Q: The target is the beta subunit of a ring-hydroxylating dioxygenase from Polyangium.

Target sequence: MNPETLRGYALRAAVEDVLYDYAAALDEGALERWPFFFTAGALYEVVSRENEERGLPLALVRCEGRGMMIDRATALKEVLFYSPRTYRHFISNVRPVWRSEERIEAVSNFVLLQTLVERETTVLVAGQYRDTLVVEDGKLLFGGKRCIYDTTMIPNTVVYPL

Starting minibinder: GLEELAEEIIDYLKDNGYVILRLKSKNISDNFYFLYIEFDNGNIFIFLYSKDGEVTIEVFEADDEDIEDILEEIVRYFLKR

Here is the predicted structure of the unmutated complex.
């Protein structure tokens, strides 16, 4: 299947598969895979809805390039070792559109649940993804992922990849 | 570098009356340093990392405990620099 020719329902299914593979890898704790869902020069950002709506240049988390994501993934393996927990991503309402022959933009909703050992499951983050996907070697990779969280409070535990 | 900054943060916390029971650290890379600190009343993680000469400090609680006072002390220390 050539991703550059996908339209309509088939495009949405392809983008959903990428998002679901992404979520599955993170939920399994396969953090070494996380940076490789992205292009080498990709931008990953976590921003509040308030800052996004006001056009403010403030991000809670900003990784410029795959190298920063690799470092963060390595550090997060230490977090899971010292304070084990389970994360669960739910992604829905995926709306992709071609912007050029090689670039897809997609908006979707996400919810991330967190469960600490012997604690109840809680909603850690709810928000929206704004993603740029590109075709690289016949695969869709994120050129950018902008995770917009809904709360106006600064979550002090939002360090796991969204 | 980031290891020296980590030592300054640790010394600052000790000087301000925080009782550190256990400390773990790791050089993740030249640009990223990891700390895990166990206090008598809670545990925290600290990420120290740099990009283009700018340093970022992320502090977060390990076990869903209230760490706002510790976060404020570390932010205050960083702003003095």
């Amino acid at each position: 299947m050539n991703p550059e020719t996908l339209r309509g329902y088939a495009l949405r299914a392809a983008v959903e598969d990428v998002l679901y593979d992404y979520a599955a890898a993170l939920d399994e704790g396969a953090l070494e895979r996380w940076p490789f869902f992205f292009t080498a020069g990709a931008l990953y950002e976590v921003v509040s809805r308030e800052n996004e709506e006001r056009g403010l240049p403030l991000a809670l988390v900003r990784c410029e390039g795959r190298g920063m994501m690799i470092d963060r993934a390595t550090a997060l393996k230490e977090v899971l070792f010292y304070s084990p927990r389970t994360y669960r991503h739910f992604i829905s309402n995926v709306r992709p559109v071609w912007r050029s022959e090689e670039r897809i933009e997609a908006v979707s909703n996400f919810v991330l649940l967190q469960t600490l050992v012997e604690r109840e499951t809680t909603v850690l983050v709810a928000g929206q993804y704004r993603d740029t996907l590109v075709v690289e070697d016949g695969k869709l990779l994120f050129g950018g992922k902008r995770c917009i969280y809904d709360t106006t409070m600064i979550p002090n535990t939002v360090v796991y990849p969204l | 570098g980031l290891e020296e900054l980590a030592e300054e943060i640790i010394d600052y916390l000790k000087d301000n009356g925080y009782v550190i029971l256990r400390l773990k650290s790791k050089n993740i890379s030249d640009n990223f340093y990891f700390l895990y600190i166990e206090f008598d009343n809670g545990n925290i993680f600290i990420f120290l990392y740099s990009k283009d000469g700018e340093v970022t400090i992320e502090v977060f609680e390990a076990d869903d405990e209230d760490i706002e006072d510790i976060l404020e002390e570390i932010v205050r220390y960083f702003l003095k620099r």

A: All the structures here are computed, and the binding outcomes are judged from those models rather than measured.

Q: The first mutant has leucine in place of Phe32, leucine in place of Glu61 and glutamine in place of Ile67. Phe32, on strand two, rests on the target's Asp71, Arg72 and Ala75. Glu61, on strand four, meets its Thr157, and loop residue Ile67 has no steady contact. Is predicted affinity enhanced over the baseline, our starting design?

A: No, diminished. Leu32 keeps only the target's Asp71, though Leu61 gains a backbone hydrogen bond to its Asn156. Leucine probably covers the target helix less well than a broad ring.

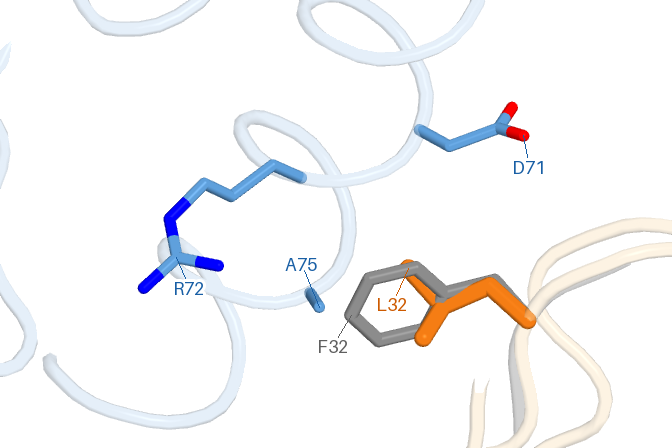
Leucine in place of Phe32 by Asp71, Arg72 and Ala75, with the old side chain gray, the new one orange and target residues blue. Dashes in these pictures mark polar contacts in a single prediction; the description keeps to bonds found in a majority of the models.

Q: Next come leucine in place of Phe32, aspartate in place of Glu58 and lysine in place of Glu61. Glu58, on strand four, forms a salt bridge with the target's Arg72. Is this expected to bind worse?

A: Yes, much worse. Asp58 keeps the bridge, and Leu32 again loses the target's Arg72 and Ala75. The contacts don't explain the steeper drop.

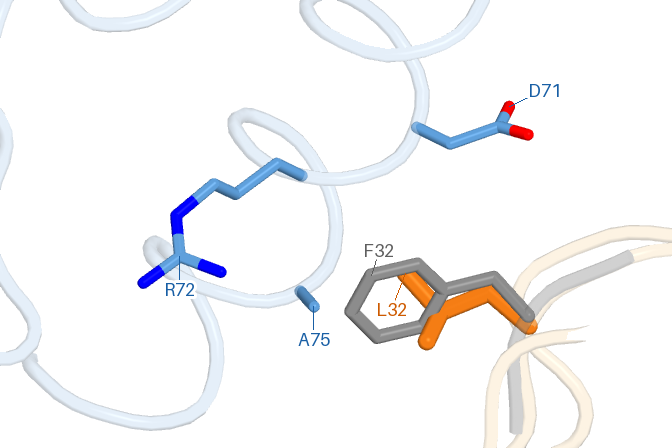
Leucine in place of Phe32, with the target's Asp71, Arg72 and Ala75.

Q: Take leucine in place of Phe34, phenylalanine in place of Tyr36 and valine in place of Phe60. Both strand-two rings touch the target's Tyr82, Phe34 also meets its Glu78, and Phe60, on strand four, lies against its Val79 and Val159. Does predicted affinity rise or fall?

A: It falls. Positions 34 and 36 both leave the target's Tyr82, and Val60 only grazes the surface. Lost aromatic packing is the likely cost.

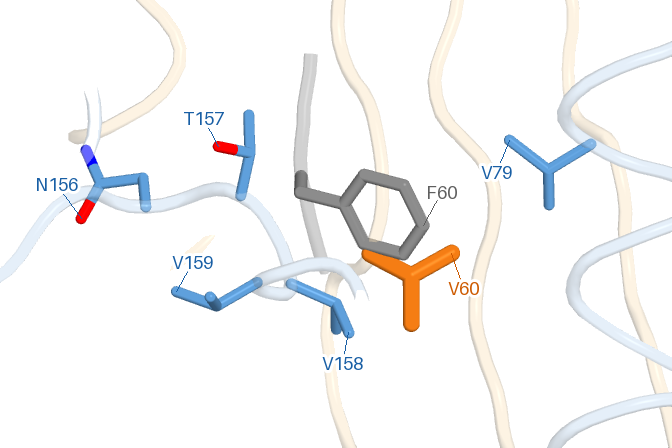
Valine in place of Phe60, near the target's Val79, Thr157 and Val159.

Q: Suppose we put methionine in place of Phe32, glutamine in place of Phe45 and proline in place of Ala62. Phe45, on strand three, contacts the target's Val79, Tyr82 and Ser83, while Ala62's loop backbone hydrogen-bonds to its Ser83 and Arg85. Is that a predicted upgrade?

A: No, a large downgrade. The binder shifts, bringing Gln45 to the target's Leu80 and Phe81. Glutamine may suit this greasy patch poorly, and proline lacks a backbone NH to donate.

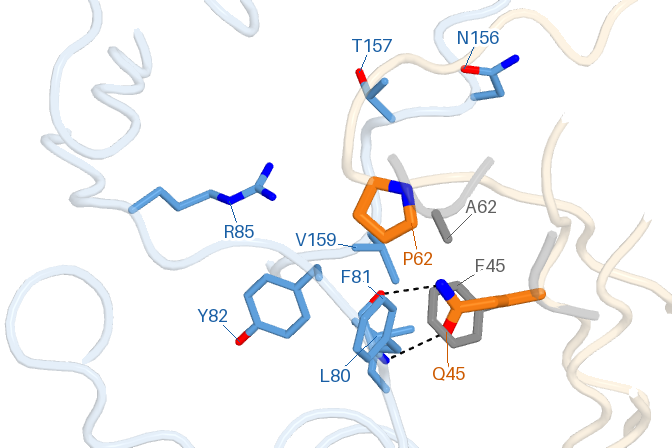
Proline in place of Ala62 and glutamine in place of Phe45 near the target's Leu80, Phe81 and Arg85, with the old binder overlaid on the new pose.

Q: How does a mutant with isoleucine in place of Phe47, histidine in place of Glu61 and tyrosine in place of Ile67 rank? Phe47, on strand three, covers the target's Arg72, Ala75, Leu76 and Val79.

A: Far below the baseline in predicted binding. Ile47 just brushes the target's Ala75, His61 makes little contact and Tyr67 nothing steady. Isoleucine seems too short to fill the ring's space.

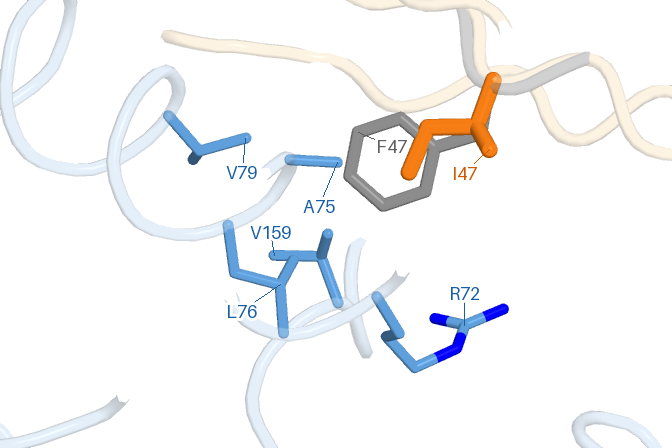
Isoleucine in place of Phe47, facing the target's Arg72, Ala75, Leu76 and Val79.

Q: Consider valine in place of Ile28, tyrosine in place of Phe34 and tyrosine in place of Phe60. Ile28, on strand one, sits against the target's Asp71, Thr74 and Ala75. Is modelled affinity enhanced?

A: No, reduced. Val28 keeps its partners, and Tyr60 trades the target's Val79 for Val158. Tyr34 hydrogen-bonds to the target's Glu78 but leaves Tyr82, as does the binder's Phe45. The new bond may not repay that lost packing.

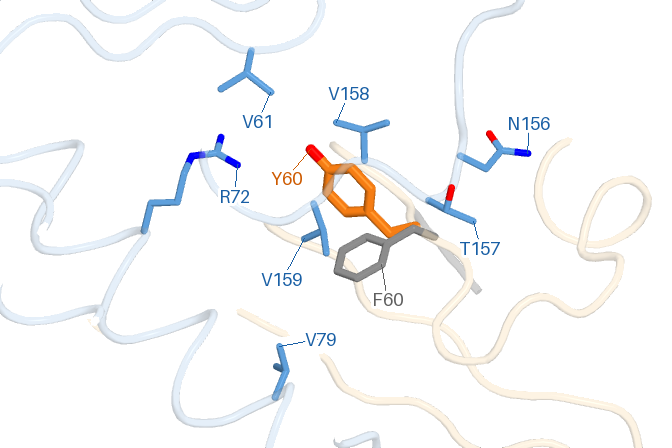
Tyrosine in place of Phe60, near the target's Val79, Val158 and Val159.

Q: What about isoleucine in place of Lys24, on strand one, isoleucine in place of Tyr36 and tyrosine in place of Phe45? All three old residues touch the target's Tyr82. Is binding predicted to weaken?

A: Yes, it is. Both isoleucines still reach Tyr82, but the binder's Phe34 loses it, and Tyr45 keeps only the target's Val79. The added hydroxyl may fit badly here.

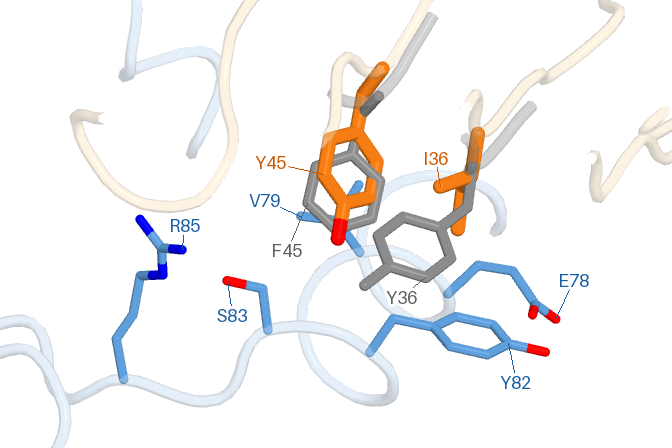
Tyrosine in place of Phe45 and isoleucine in place of Tyr36, around the target's Val79, Tyr82 and Ser83.

Q: Now take arginine in place of Lys26, isoleucine in place of Tyr49 and tryptophan in place of Phe60. Lys26, on strand one, pairs with the target's Glu78, and Tyr49, on strand three, leans on its Met68. Is affinity expected to be lost or gained?

A: Gained, in the prediction, so this becomes the baseline. Arg26 keeps the salt bridge, and Ile49 makes only light contact. Trp60 spreads over the target's Leu60, Val61, Asn156, Val158 and Val159. That wider, mostly hydrophobic coverage plausibly helps, though no change is isolated.

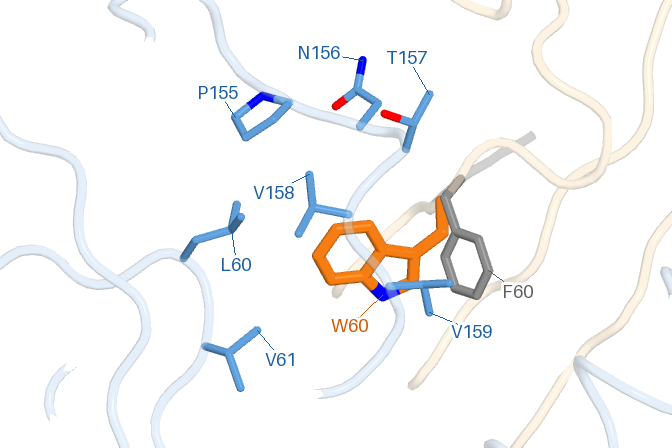
Tryptophan in place of Phe60, among the target's Leu60, Val61, Asn156, Val158 and Val159.

Q: Say we add proline in place of Phe45, glutamine in place of Asp63 and serine in place of Ile67. Loop residue Asp63 hydrogen-bonds to the target's Ser83, and Ile67 now grazes its Asn156. Would that be an upgrade?

A: No, a steep predicted downgrade. The pose moves, Pro45 holds only the target's Val79, and Gln63 loses the hydrogen bond. Proline removes the ring and probably disturbs the strand.

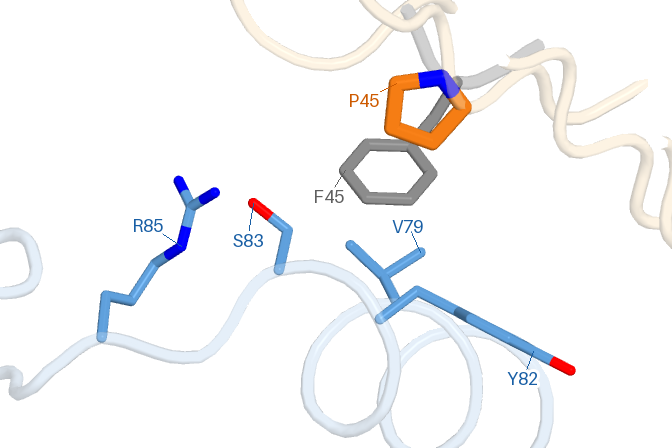
Proline in place of Phe45, with the target's Val79, Tyr82 and Ser83.

Q: Where do serine in place of Ile28, tryptophan in place of Phe32 and glutamine in place of Ile67 rank? The first two old residues share the target's Asp71 and Ala75.

A: Far below the baseline, with no reliable binding arrangement predicted. Serine may offer too little nonpolar surface and tryptophan too much bulk, but that is conjecture.

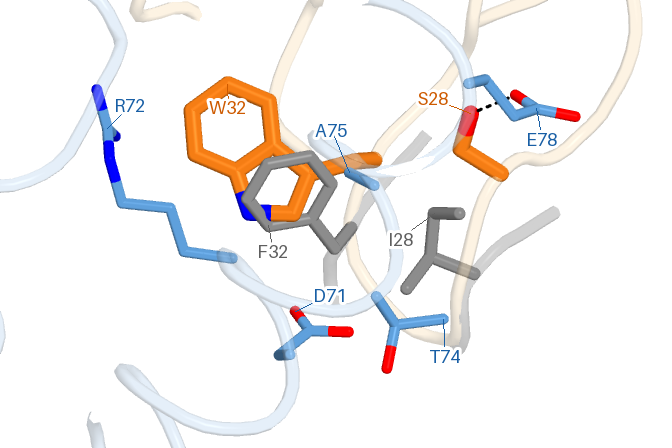
Tryptophan in place of Phe32 and serine in place of Ile28, with the target's Asp71, Thr74 and Ala75.

Q: Another mutant has alanine in place of Arg26, alanine in place of Phe34 and aspartate in place of Glu61. Arg26 pairs with the target's Glu78, Phe34 covers its Ala75, Glu78 and Tyr82, and Glu61's backbone now bonds to its Asn156. Does predicted affinity improve?

A: No, it drops sharply. Asp61 keeps the backbone bond, but the salt bridge goes, and positions 24, 34 and 36 all lose the target's Tyr82. The alanines likely strip away too much.

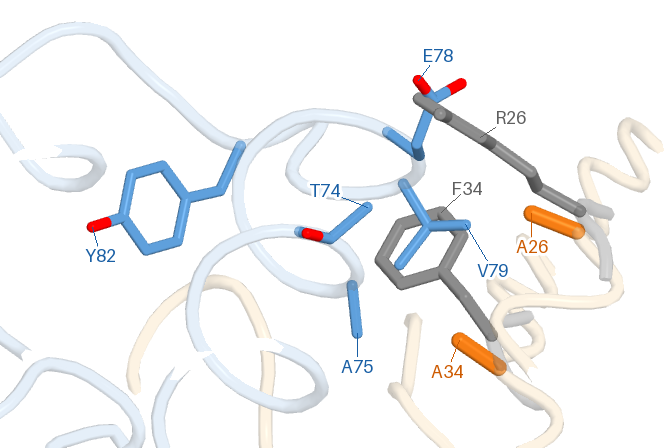
Alanine in place of both Phe34 and Arg26, near the target's Ala75, Glu78 and Tyr82.

Q: Will valine in place of Ile28, leucine in place of Phe45 and histidine in place of Phe47 make binding worse? The old residues line the target helix around Ala75 and Val79.

A: Yes, far worse by prediction, and the model finds no convincing placement. Smaller or more polar side chains probably undermine the hydrophobic center.

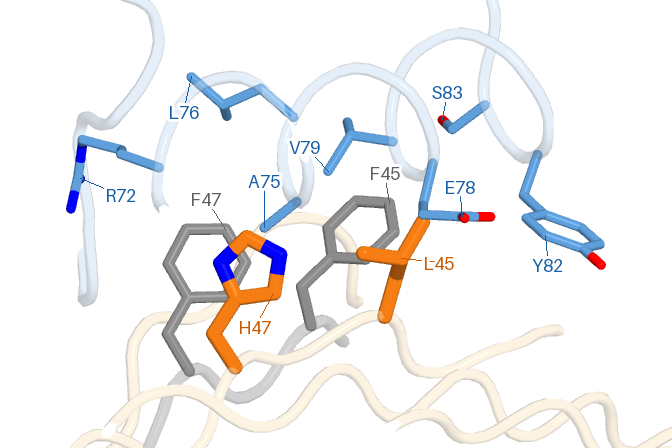
Histidine in place of Phe47 and leucine in place of Phe45, with the target's Ala75, Leu76, Val79 and Tyr82.

Q: Next are leucine in place of Phe45, tyrosine in place of Trp60 and asparagine in place of Glu61. The old residues span the target's Val79, Tyr82 and the loop around Val158. Is that a predicted loss or gain?

A: A large loss. Leu45 retains only the target's Val79, and Tyr60 only its Val158 and Val159, while Asn61 preserves the backbone bond. Shrinking two rings together may sacrifice too much packing.

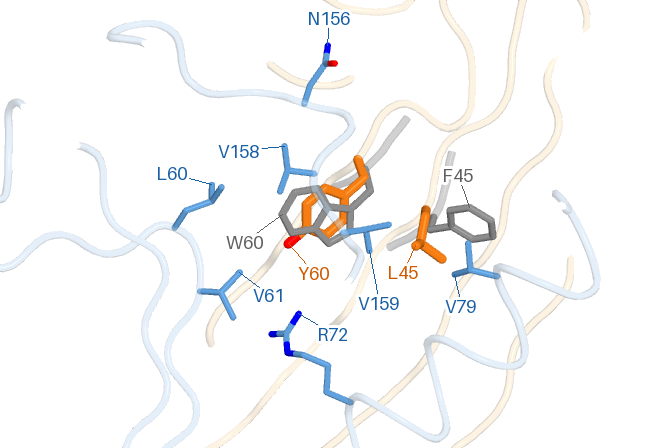
Tyrosine in place of Trp60 and leucine in place of Phe45, near the target's Val79, Val158 and Val159.

Q: Imagine arginine in place of Ser29, tyrosine in place of Phe34 and proline in place of Tyr36. Ser29, on strand one, hydrogen-bonds to the target's Asp71, and both rings touch its Tyr82. Is that an upgrade?

A: No, a major predicted downgrade, without a trustworthy pose. Proline could break strand two's backbone pairing, though no contacts are available to support that.

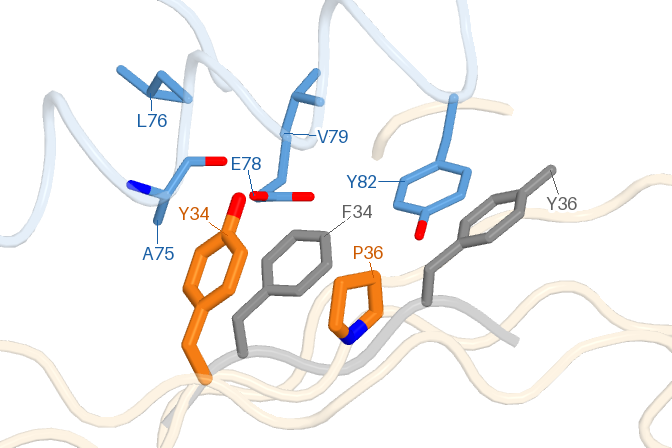
Tyrosine in place of Phe34 and proline in place of Tyr36 near the target's Glu78 and Tyr82, with the mutant overlaid on the baseline's pose.

Q: How do glycine in place of Lys24, methionine in place of Phe45 and glutamate in place of Asp63 rank? The old residues gather around the target's Tyr82 and Ser83.

A: Below the baseline in modelled binding. Glu63 finds a salt bridge with the target's Arg119, but Gly24 hardly reaches its Tyr82 and Met45 keeps only its Val79. Flexible methionine seems a poor substitute for the flat ring.

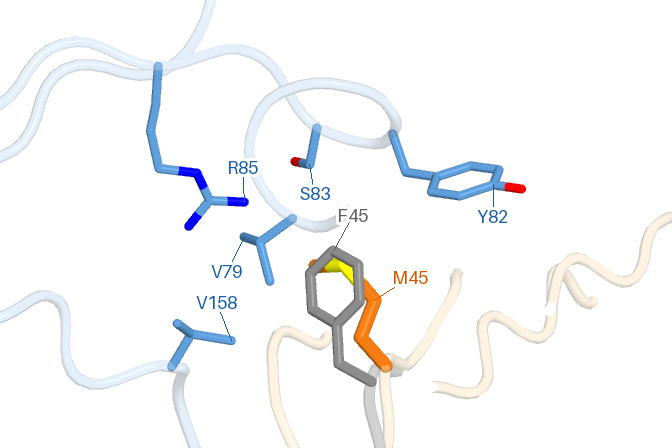
Methionine in place of Phe45, beside the target's Val79, Tyr82 and Ser83.

Q: Take tyrosine in place of Phe34, phenylalanine in place of Trp60 and asparagine in place of Glu61. The old residues touch the target's Glu78, Tyr82 and the loop around Val158. Is predicted affinity enhanced?

A: No, greatly diminished. Phe60 holds only the target's Val158 and Val159. Tyr34 again bonds to its Glu78 while both Tyr34 and the binder's Phe45 lose its Tyr82, suggesting that this hydroxyl unsettles the neighboring packing.

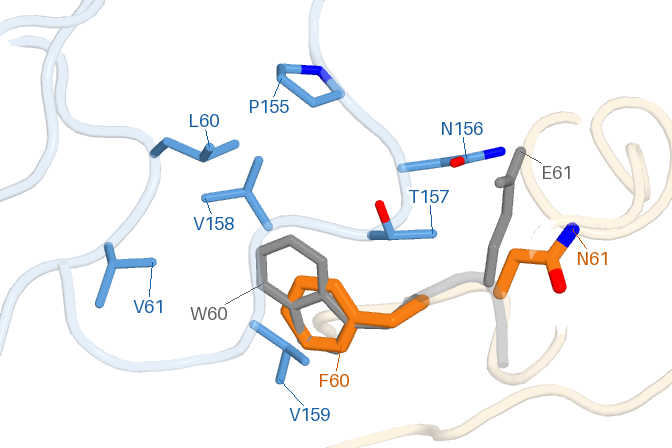
Phenylalanine in place of Trp60 and asparagine in place of Glu61, by the target's Asn156, Val158 and Val159.

Q: Now we have tyrosine in place of Trp60, asparagine in place of Glu61 and isoleucine in place of Leu71. Trp60 and Glu61 both engage the target's Asn156, which the binder's Leu71, on helix two, only skims. Is binding expected to worsen?

A: No, it is predicted to improve, making this the baseline. Tyr60 contacts the target's Asn156, Val158 and Val159, Asn61 keeps the backbone bond, and Ile71 still only skims. The binder's Asp63 gains a salt bridge to the target's Arg85, and its Glu68 a hydrogen bond to Asn156, though its Phe45 loses Tyr82. The same changes at 60 and 61 fared badly alongside Leu45, so keeping Phe45, adding Ile71 or both probably matter.

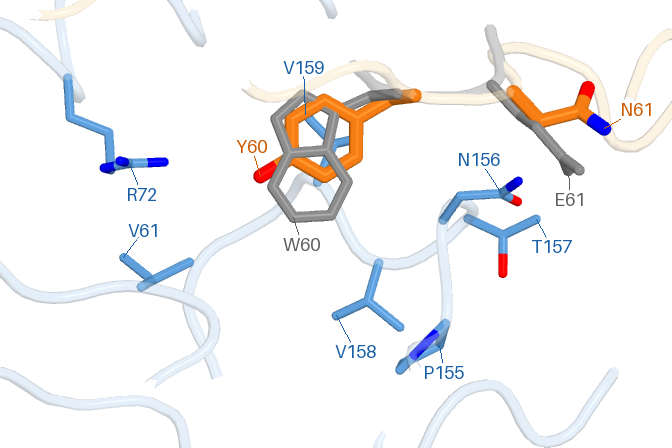
Tyrosine in place of Trp60 and asparagine in place of Glu61, by the target's Asn156, Val158 and Val159.

Q: Consider leucine in place of Ile28, valine in place of Ile49 and glutamine in place of Lys51. Ile28 contacts the target's Asp71, Thr74 and Ala75, Ile49 grazes its Met68 and Arg72, and Lys51, on strand three, pairs with its Glu64. Does predicted affinity go down or up?

A: Far down. Leu28 loses the target's Asp71, Val49 changes little, and Gln51 swaps the salt bridge for a hydrogen bond. The binder's Asp52 now sits near the target's Glu64, so repulsion may contribute.

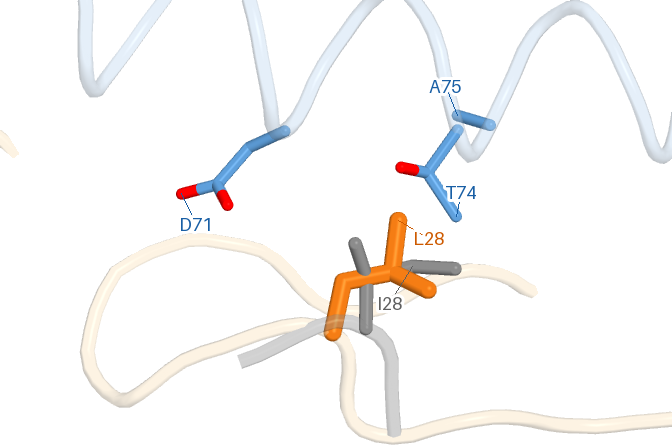
Leucine in place of Ile28, against the target's Asp71, Thr74 and Ala75.

Q: Which design is best overall?

A: The baseline carrying Arg26, Ile49, Tyr60, Asn61 and Ile71. It is predicted to bind better than the start, with a confidently modelled interface.

Its sequence: GLEELAEEIIDYLKDNGYVILRLKSRNISDNFYFLYIEFDNGNIFIFLISKDGEVTIEVYNADDEDIEDIIEEIVRYFLKR

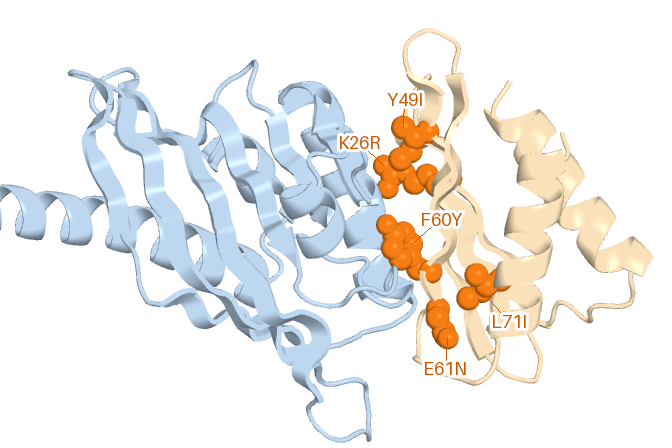
The final complex, with the target pale blue, the binder pale orange and side chains differing from the start as orange spheres.

Q: What does this target want from a binder?

A: The predictions favor a hydrophobic sheet against the target helix from Asp71 to Tyr82, carried by the binder's Ile28, Phe32, Phe34, Phe45 and Phe47. Every mutant altering one of these fared worse, though always alongside other changes. Binder position 60 appears to suit tryptophan or tyrosine, depending on its neighbors, against the target's Val158 and Val159, while position 61 bonds to the target's Asn156 through its backbone.

Around that center, the predictions favor complementary charges: positive binder residues at 26 and 51 for the target's Glu78 and Glu64, and acidic ones at 58 and 63 for its Arg72 and Arg85. They argue against shrinking the central phenylalanines, adding hydroxyls at binder positions 34 or 45, and putting proline in the contacting strands.